Researcher: The target is a carrier domain-containing protein from Pseudomonas, possibly just one domain of it: MSNTDRLIKVFSTTVGRELNREELTGGNLISSLGLNSIDALQLLIQVETEFGFNIEDEELSIDLVDSLERLETFVAGKQPVRTA

The starting design is an antibody Fv: VH: QVQLVQSGAEVKKPGASVKVSCKAFGKSFTYFLIHWVRQAPGQGLEWVGWIIPDDGMTNYAQKFQGRVTMTRDTSISTAYMELSRLRSDDTAVYYCARLKLGRKFKSIWGQGTMVTVSS VL: DIQMTQSPSSVSASVGDRVTIACRASESIGNSLNWYQQRPGKAPQLLIYAASNLQSGVPSRFSGSGSGTDFTLTINSLQPEDFATYYCQQSNILTTTFGGGTKLEIK

Computed backbone of the complex, before any changes:
């Protein structure tokens, strides 16, 4: 429903189990979830699919998936804003 | 706009090693998955492996395990592939490329580097 | 390792013909399949990604279909520039494999 809930779903799919918000609080998610560089890339690709936008190749960064807050901000910035 | 430019042709004797470079021009994409693919004369495409320039993580095709080493220098946007203990059947054009993965990455190929192994 | 089998290995056809090239994976790869065109002396160029999506700038006479293990590239109304070699590629983030290629020659 919310962007946050949708991101938790994306992380859960990648890790192969259901994650709760507390597990995704704070930074350093790649290390804390036991992910490697390929998992991080898969996460970014799955974010594109879930939210239906394109991440430009120069915007791809492993750092984007290392913090739920950073990802939330990134996703919010990609969604169209038509009126205040 | 993004371009991969490879080092020039090489002639080597059996048992030697060769190191091919692949430099990215334009926006820097070489620090994400860079594949190496070879093609022997008159033959098909054969995947050698990939490197992730950000952390240097690699994955090699089983056929090349123990003979191939992929490295990078991110300060000059350059990836390298070194193949050791060369044999005549290693004669091929070696391409570096970014390959499409789902909707991600533009398909971008270097011009190829001919490596000839002959005595 | 996933094996990719292309057929036929060569096709002889005329301008205006419709050509179909098949690719079979040794195990299911979902829709993770790309098609490339390669002209002599040139690097391969992407035609189709994710089994059926036409790459930007590729003419609409090219189309891809299939999922799982069986995939098809179709070229409608061949043009002179279409005589080249075609490769399928399974696209897995961990590894990748190319088919053996199909050479399309002018009759």
């Amino acid at each position: 429903m919310s962007n946050t809930d949708r991101l938790i779903k994306v992380f859960s799919t990648t890790v192969g189990r259901e994650l709760n918000r507390e597990e995704l609080t704070g930074g350093n998610l790649i290390s804390s979830l036991g992910l490697n560089s390929i998992d991080a890339l898969q996460l970014l690709i799955q974010v594109e699919t879930e939210f239906g936008f394109n991440i430009e190749d120069e915007e791809l960064s492993i750092d984007l998936v290392d913090s739920l807050e950073r990802l939330e901000t990134f996703v919010a910035g990609k969604q169209p804003v038509r009126t205040a | 706009q993004v371009q991969l430019v490879q080092s020039g042709a090489e002639v080597k004797k059996p048992g030697a090693s060769v190191k091919v470079s692949c430099k990215a021009f334009g926006k820097s994409f070489t620090y994400f998955l860079i594949h190496w693919v070879r093609q022997a004369p008159g033959q098909g495409l054969e995947w050698v492996g990939w490197i992730i320039p950000d952390d240097g993580m690699t994955n090699y095709a089983q056929k090349f395990q123990g003979r191939v080493t992929m490295t990078r220098d991110t300060s000059i946007s350059t990836a390298y592939m070194e193949l050791s203990r060369l044999r005549s059947d290693d004669t091929a054009v070696y391409y570096c490329a970014r390959l499409k993965l789902g909707r991600k990455f533009k398909s971008i190929w270097g011009q190829g580097t001919m490596v000839t192994v002959s005595s | 390792d996933i094996q990719m089998t292309q057929s036929p290995s060569s096709v002889s056809a005329s301008v205006g013909d419709r050509v179909t090239i098949a690719c079979r994976a040794s195990e299911s790869i979902g829709n993770s399949l790309n098609w490339y065109q390669q002209r002599p002396g040139k690097a391969p160029q992407l035609l189709i990604y994710a089994a059926s999506n036409l790459q930007s700038g590729v003419p609409s006479r090219f189309s891809g279909s299939g999922s799982g293990t069986d995939f098809t590239l179709t070229i409608n109304s061949l043009q002179p520039e279409d005589f080249a070699t075609y490769y399928c590629q399974q696209s897995n983030i961990l590894t990748t494999t190319f088919g053996g290629g199909t050479k399309l020659e002018i009759k």

How does it sit?

Modeller: Every structure and binding outcome here is predicted, and none is measured. H: and L: mark the heavy and light chains, unprefixed residues are the target's, and numbering is sequential along each chain.

The Fv covers a hydrophobic patch formed by Ile38, Leu41, Ile45 and Leu60. Around it, H:Asp55 hydrogen-bonds to Ser37, and H:Lys104 forms salt bridges with Glu48 and Asp57.

Researcher: The first step combines H:L33Q, H:I52L and H:D54F. H:Leu33 meets Leu41, H:Ile52 meets Ser37 and Ile38, and H:Asp54 grazes Ile62. Is the target predicted to be held more firmly?

Modeller: Yes, far more firmly, and this becomes the working design. H:Gln33 meets Ile38, H:Leu52 keeps Ser37, and H:Phe54 covers Ser37 and Ile62. Burying Ile62 may help, but no mutation can be credited alone.

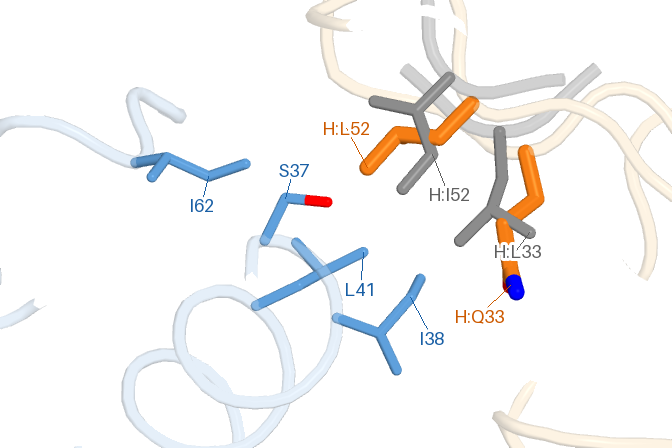
H:I52L and H:L33Q, old side chains gray and new orange, with target Ser37, Ile38, Leu41 and Ile62 in blue. Only one of the repeated predictions is pictured each time, with dashes for its possible hydrogen bonds; the description keeps to bonds found in a majority of the models.

Researcher: H:Tyr31 lies along Leu60, Ser61 and Ile62, H:Phe32 against Asp57 and Leu60, and H:Gln33 against Ile38. Do H:Y31L, H:F32Q and H:Q33P leave less predicted affinity?

Modeller: Yes, far less. H:Leu31 touches Leu41 and Leu60, H:Pro33 touches Leu41, and H:Gln32 hardly reaches Asp57. Removing two rings probably weakens packing around Leu60.

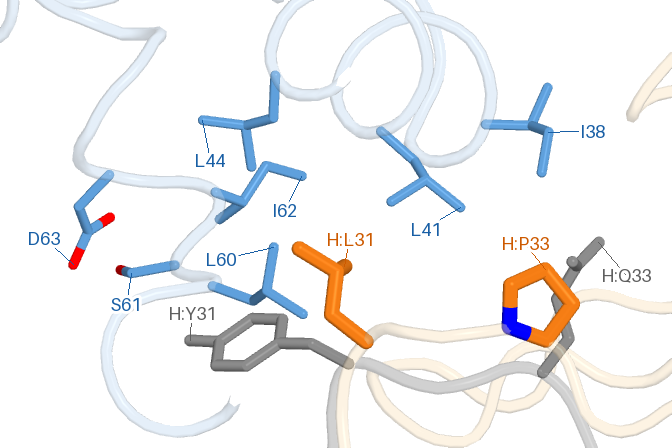
H:Y31L and H:Q33P with Ile38, Leu41, Leu60 and Ile62.

Researcher: H:Trp50 rests on Ile38, and L:Ile93 on Ile38, Leu41 and Gln42. Predicted gain, loss or no change from H:W50V with L:I93Q?

Modeller: A large loss. Valine only brushes Ile38, glutamine finds no lasting contact, and the pose shifts. Hydrophobic cover around Ile38 seems to anchor the Fv.

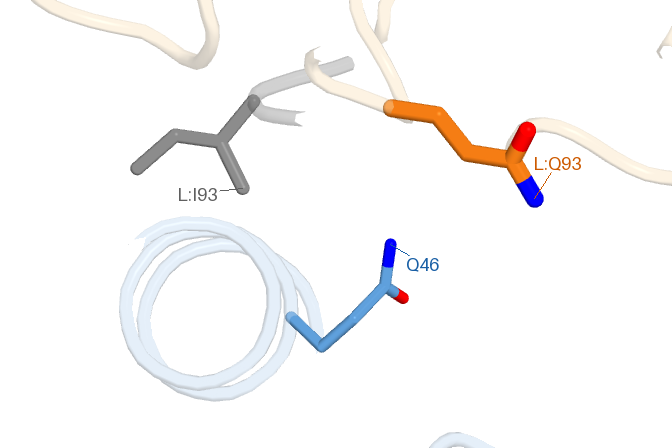
L:I93Q near Gln46, with the old binder laid onto the new pose.

Researcher: H:D55L replaces the aspartate bonded to Ser37. Is it expected to keep, gain or lose binding?

Modeller: Likely to lose a great deal. Leucine only skims Leu35, Asn36 and Ser37, and its side chain cannot hydrogen-bond, which this polar edge appears to require.

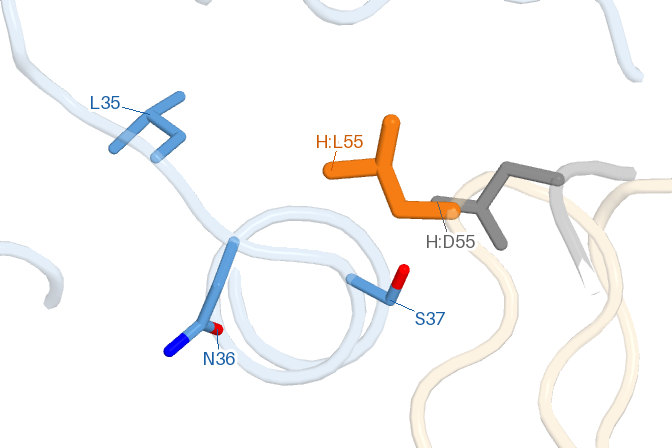
H:D55L with Leu35, Asn36 and Ser37.

Researcher: H:Phe54 covers Ser37 and Ile62. H:Lys104 touches Ile45, pairs with Glu48 and bonds to the Ile55 backbone. Would H:F54Y with H:K104V raise or lower predicted binding?

Modeller: Raise it, most likely, and both carry forward. Tyrosine keeps the ring's contacts. Valine nestles against Glu48, Ile55 and Leu60, and its backbone and that of H:Arg103 hydrogen-bond to Glu48. That fit may outweigh the lost salt bridge, though the tyrosine could also contribute.

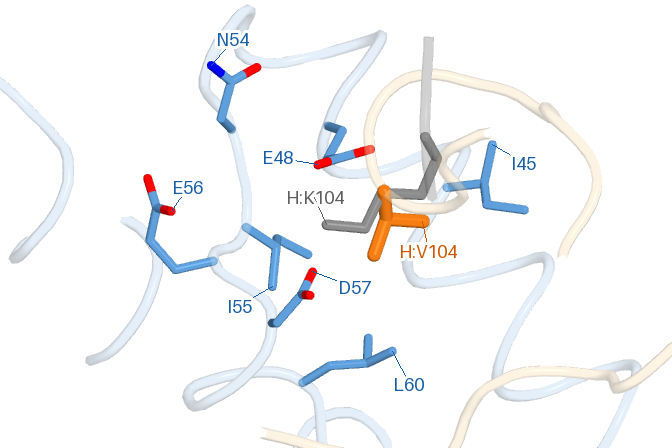
H:K104V with Ile45, Glu48, Ile55 and Leu60.

Researcher: H:D55S changes Ser37's hydrogen-bond partner. Is this predicted to be the better binder?

Modeller: No, predicted worse. Serine still bonds to Ser37, so aspartate's charge or geometry probably matters too.

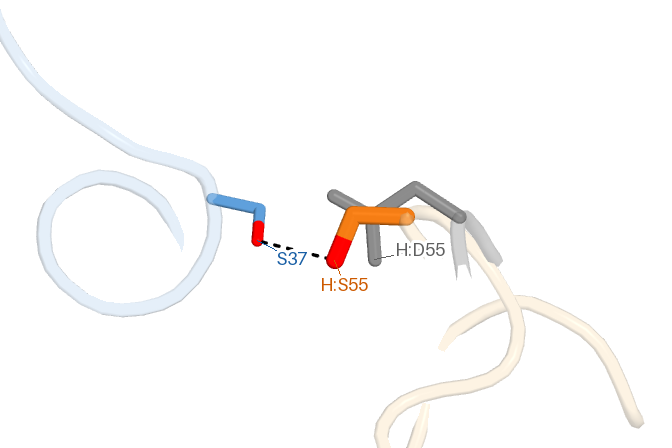
H:D55S with Ser37.

Researcher: H:F32I replaces the ring against Asp57 and Leu60. Is the modelled hold firmer than the working design's?

Modeller: No, less firm. Isoleucine makes no consistent target contact, perhaps because it lacks the ring's reach.

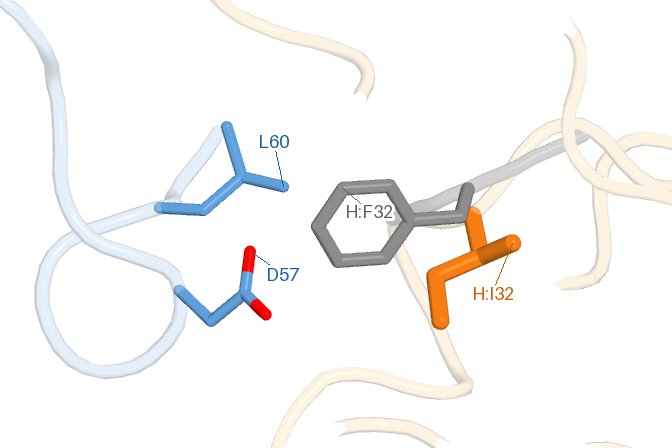
H:F32I with Asp57 and Leu60.

Researcher: H:Tyr31 spans Leu60 to Ile62, and H:Met57 touches Asn36 and Ile38. Does H:Y31I with H:M57F retain less predicted affinity?

Modeller: Yes, much less. H:Ile31 trades Ser61 for Leu44, H:Phe57 keeps only Ile38, and H:Phe32 loses both its contacts. Either mutation could be responsible.

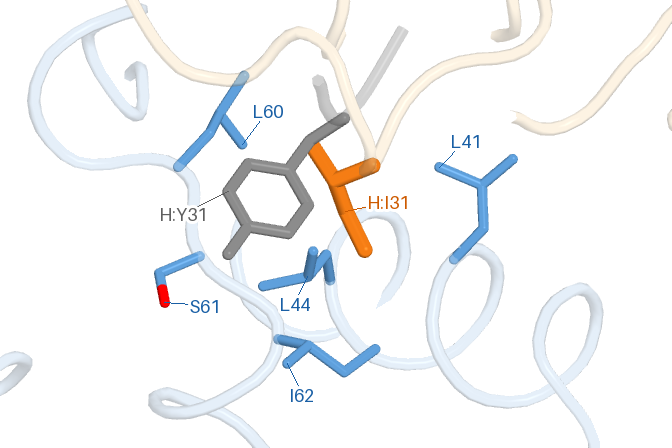
H:Y31I with Leu44, Leu60, Ser61 and Ile62.

Researcher: H:Arg103 touches Glu48 and Gly52, bonding to Asn54 and, through its backbone, to Glu48. Computed gain, loss or no change from H:R103K?

Modeller: Essentially no change, so arginine stays. Lysine keeps only the Glu48 packing and backbone bond, suggesting that the other contacts add little.

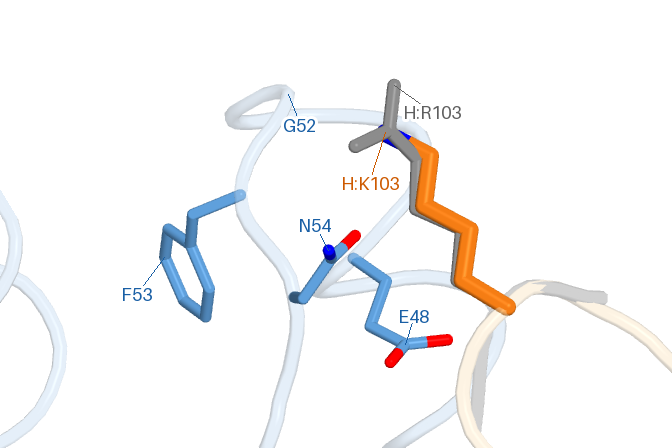
H:R103K with Glu48, Gly52 and Asn54.

Researcher: H:Y31T shortens the side chain along Leu60, Ser61 and Ile62. Should we expect it to keep, gain or lose binding?

Modeller: Likely to lose binding. Threonine keeps all three contacts and bonds to the Ile62 backbone, but H:Phe32 comes off Asp57 and Leu60. Tyrosine's bulk may help seat this loop.

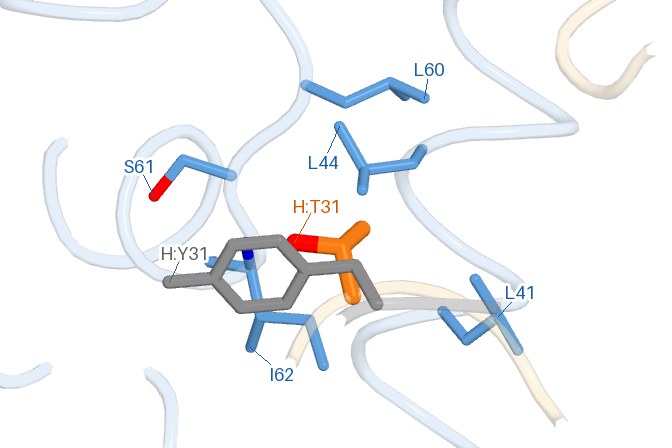
H:Y31T with Leu60, Ser61 and Ile62.

Researcher: H:Y31F removes just the hydroxyl from that same tyrosine. Would it raise or lower predicted binding?

Modeller: Lower it, most likely. The ring leaves Leu60 for Ala40, Leu41 and Leu44, and H:Phe32 again disengages. The hydroxyl may keep the ring from sliding toward these nonpolar residues.

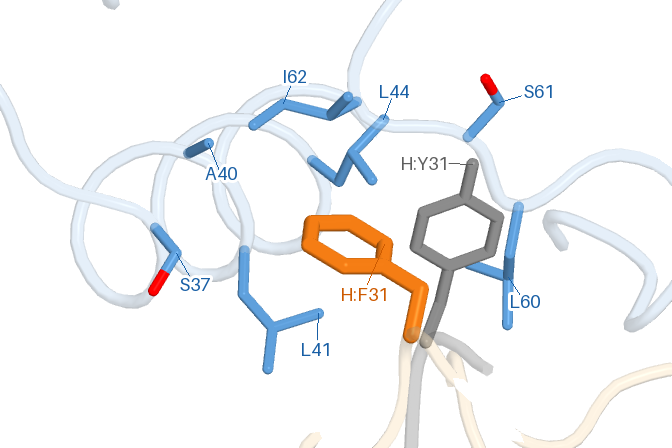
H:Y31F with Ala40, Leu41, Leu44 and Leu60.

Researcher: Is H:Y31L alone, facing that Leu60 to Ile62 stretch, predicted to be the better binder?

Modeller: No, predicted far worse. Leucine keeps Leu60 and Ser61 but misses Ile62, while H:Phe32 loses its contacts and H:Phe105 loses Ile45. Having neither a ring nor a polar group seems especially costly here.

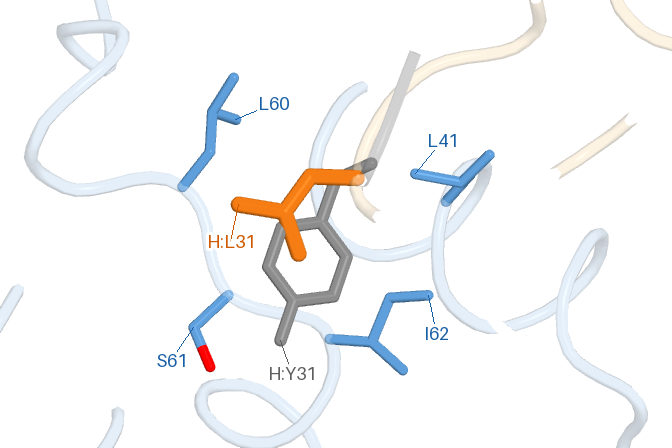
H:Y31L with Leu60, Ser61 and Ile62.

Researcher: H:Y31H changes the same tyrosine, and L:L94W replaces a leucine that grazes Ile38. Together, are they predicted to hold the target more firmly?

Modeller: No, about as firmly, so neither is kept. Histidine retains tyrosine's three contacts and bonds to the Ile62 backbone, while tryptophan rests on Ile38. A polar ring may substitute adequately, or tryptophan may offset a loss. H:Phe32 disengages here too, so that alone cannot explain the earlier losses.

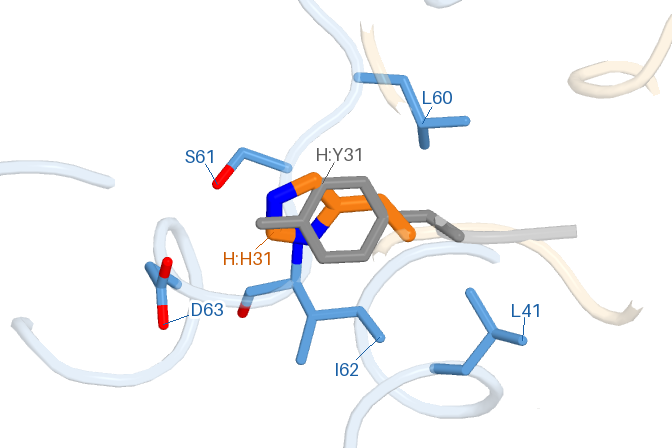
H:Y31H with Leu60, Ser61 and Ile62.

Researcher: H:Tyr54 covers Ser37 and Ile62, and L:Ile93 meets Ile38, Leu41 and Gln42. Does H:Y54M with L:I93H retain less computed affinity?

Modeller: Yes, far less. Methionine keeps both contacts, while histidine gains a hydrogen bond to Gln42 but loses Leu41, as does H:Leu52. Poorer hydrophobic packing is a plausible cause, though this step cannot separate the mutations.

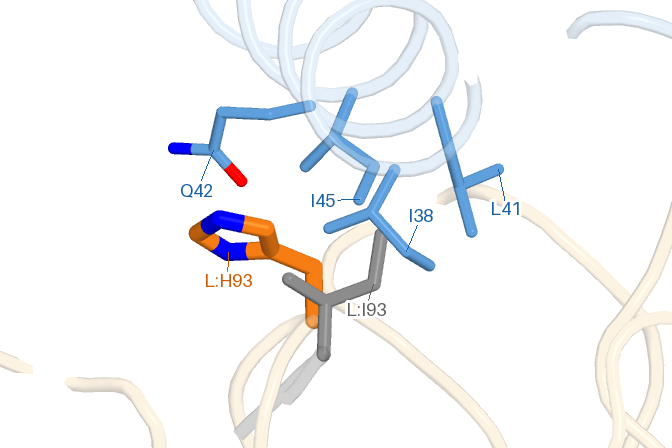
L:I93H with Ile38, Leu41 and Gln42.

Researcher: H:Phe32 leans on Asp57 and Leu60. Predicted gain, loss or no change from H:F32H?

Modeller: Gain, and it joins the working design. Histidine stays on Leu60 and hydrogen-bonds to Asp57, which also gains a bond from H:Ser28. A polar ring probably suits this boundary between an acidic residue and a hydrophobic one.

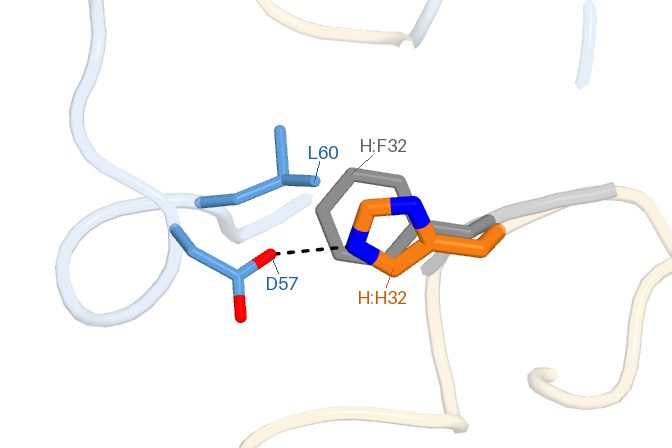
H:F32H with Asp57 and Leu60.

Researcher: H:Leu52 touches Ser37 and Leu41, and H:Phe105 touches Leu41, Ile45 and Leu60. Is H:L52I with H:F105Y expected to keep, gain or lose binding?

Modeller: Likely to lose heavily. Isoleucine adds Ile38, but tyrosine loses Ile45, and the bonds from H:Ser28 and H:His32 to Asp57 disappear. The hydroxyl may fit poorly in the hydrophobic patch, though isoleucine's branching could also matter.

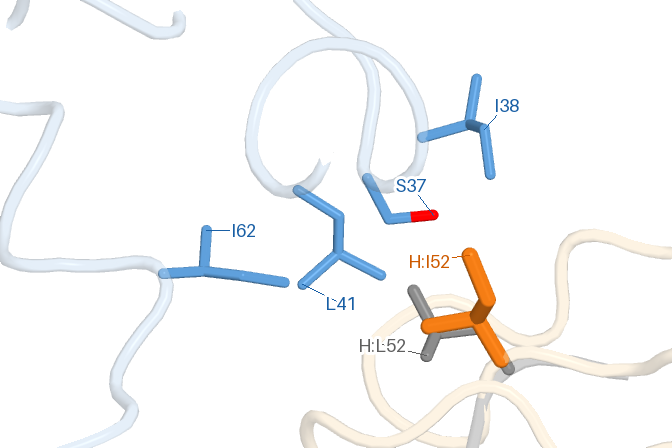
H:L52I with Ser37, Ile38 and Leu41.

Researcher: H:Tyr31 spans Leu60 to Ile62 and now bonds to Ser61, while H:Tyr54 covers Ser37 and Ile62. Would H:Y31F with H:Y54F raise or lower predicted binding?

Modeller: Lower it sharply, most likely. H:Phe31 keeps its packing without the Ser61 bond, H:Phe54 keeps only Ile62, and H:Ser28 loses its bond to Asp57. At least one hydroxyl appears important, consistent with H:Y31F alone.

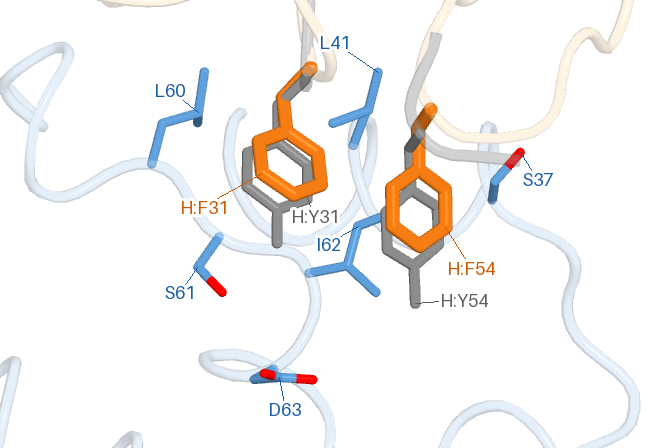
H:Y31F and H:Y54F with Ser37, Leu60, Ser61 and Ile62.

Researcher: Which design ranks best overall?

Modeller: The one differing from the start by H:F32H, H:L33Q, H:I52L, H:D54Y and H:K104V: VH: QVQLVQSGAEVKKPGASVKVSCKAFGKSFTYHQIHWVRQAPGQGLEWVGWILPYDGMTNYAQKFQGRVTMTRDTSISTAYMELSRLRSDDTAVYYCARLKLGRVFKSIWGQGTMVTVSS VL: DIQMTQSPSSVSASVGDRVTIACRASESIGNSLNWYQQRPGKAPQLLIYAASNLQSGVPSRFSGSGSGTDFTLTINSLQPEDFATYYCQQSNILTTTFGGGTKLEIK

It is predicted to bind far better than the start, with a confidently modelled interface.

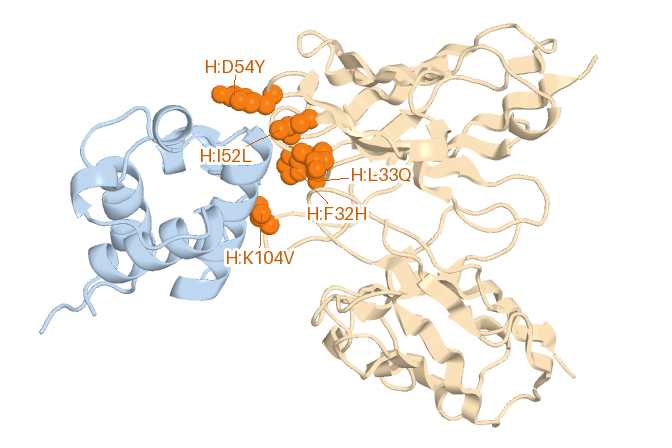
The final complex, target pale blue and binder pale orange, with side chains that differ from the start as orange spheres.

Researcher: What does this target want from a binder?

Modeller: The predictions favor hydrophobic cover over Ile38, Leu41, Ile45 and Leu60, supplied by H:Trp50, H:Leu52, H:Val104, H:Phe105 and L:Ile93, although these positions change only in combined steps. Around that patch, they favor polar rings: H:Tyr31 along Leu60 to Ile62, H:His32 between Asp57 and Leu60, and, less certainly, H:Tyr54 over Ser37 and Ile62. They also prefer H:Asp55 to serine or leucine opposite Ser37, while H:Arg103 tolerates lysine.

They disfavor aliphatic replacements for H:Tyr31 or its neighboring ring, and combinations that put polar groups in place of L:Ile93 or H:Phe105. An added hydrogen bond is no guarantee of better predicted binding, and seems most useful where the surrounding packing survives.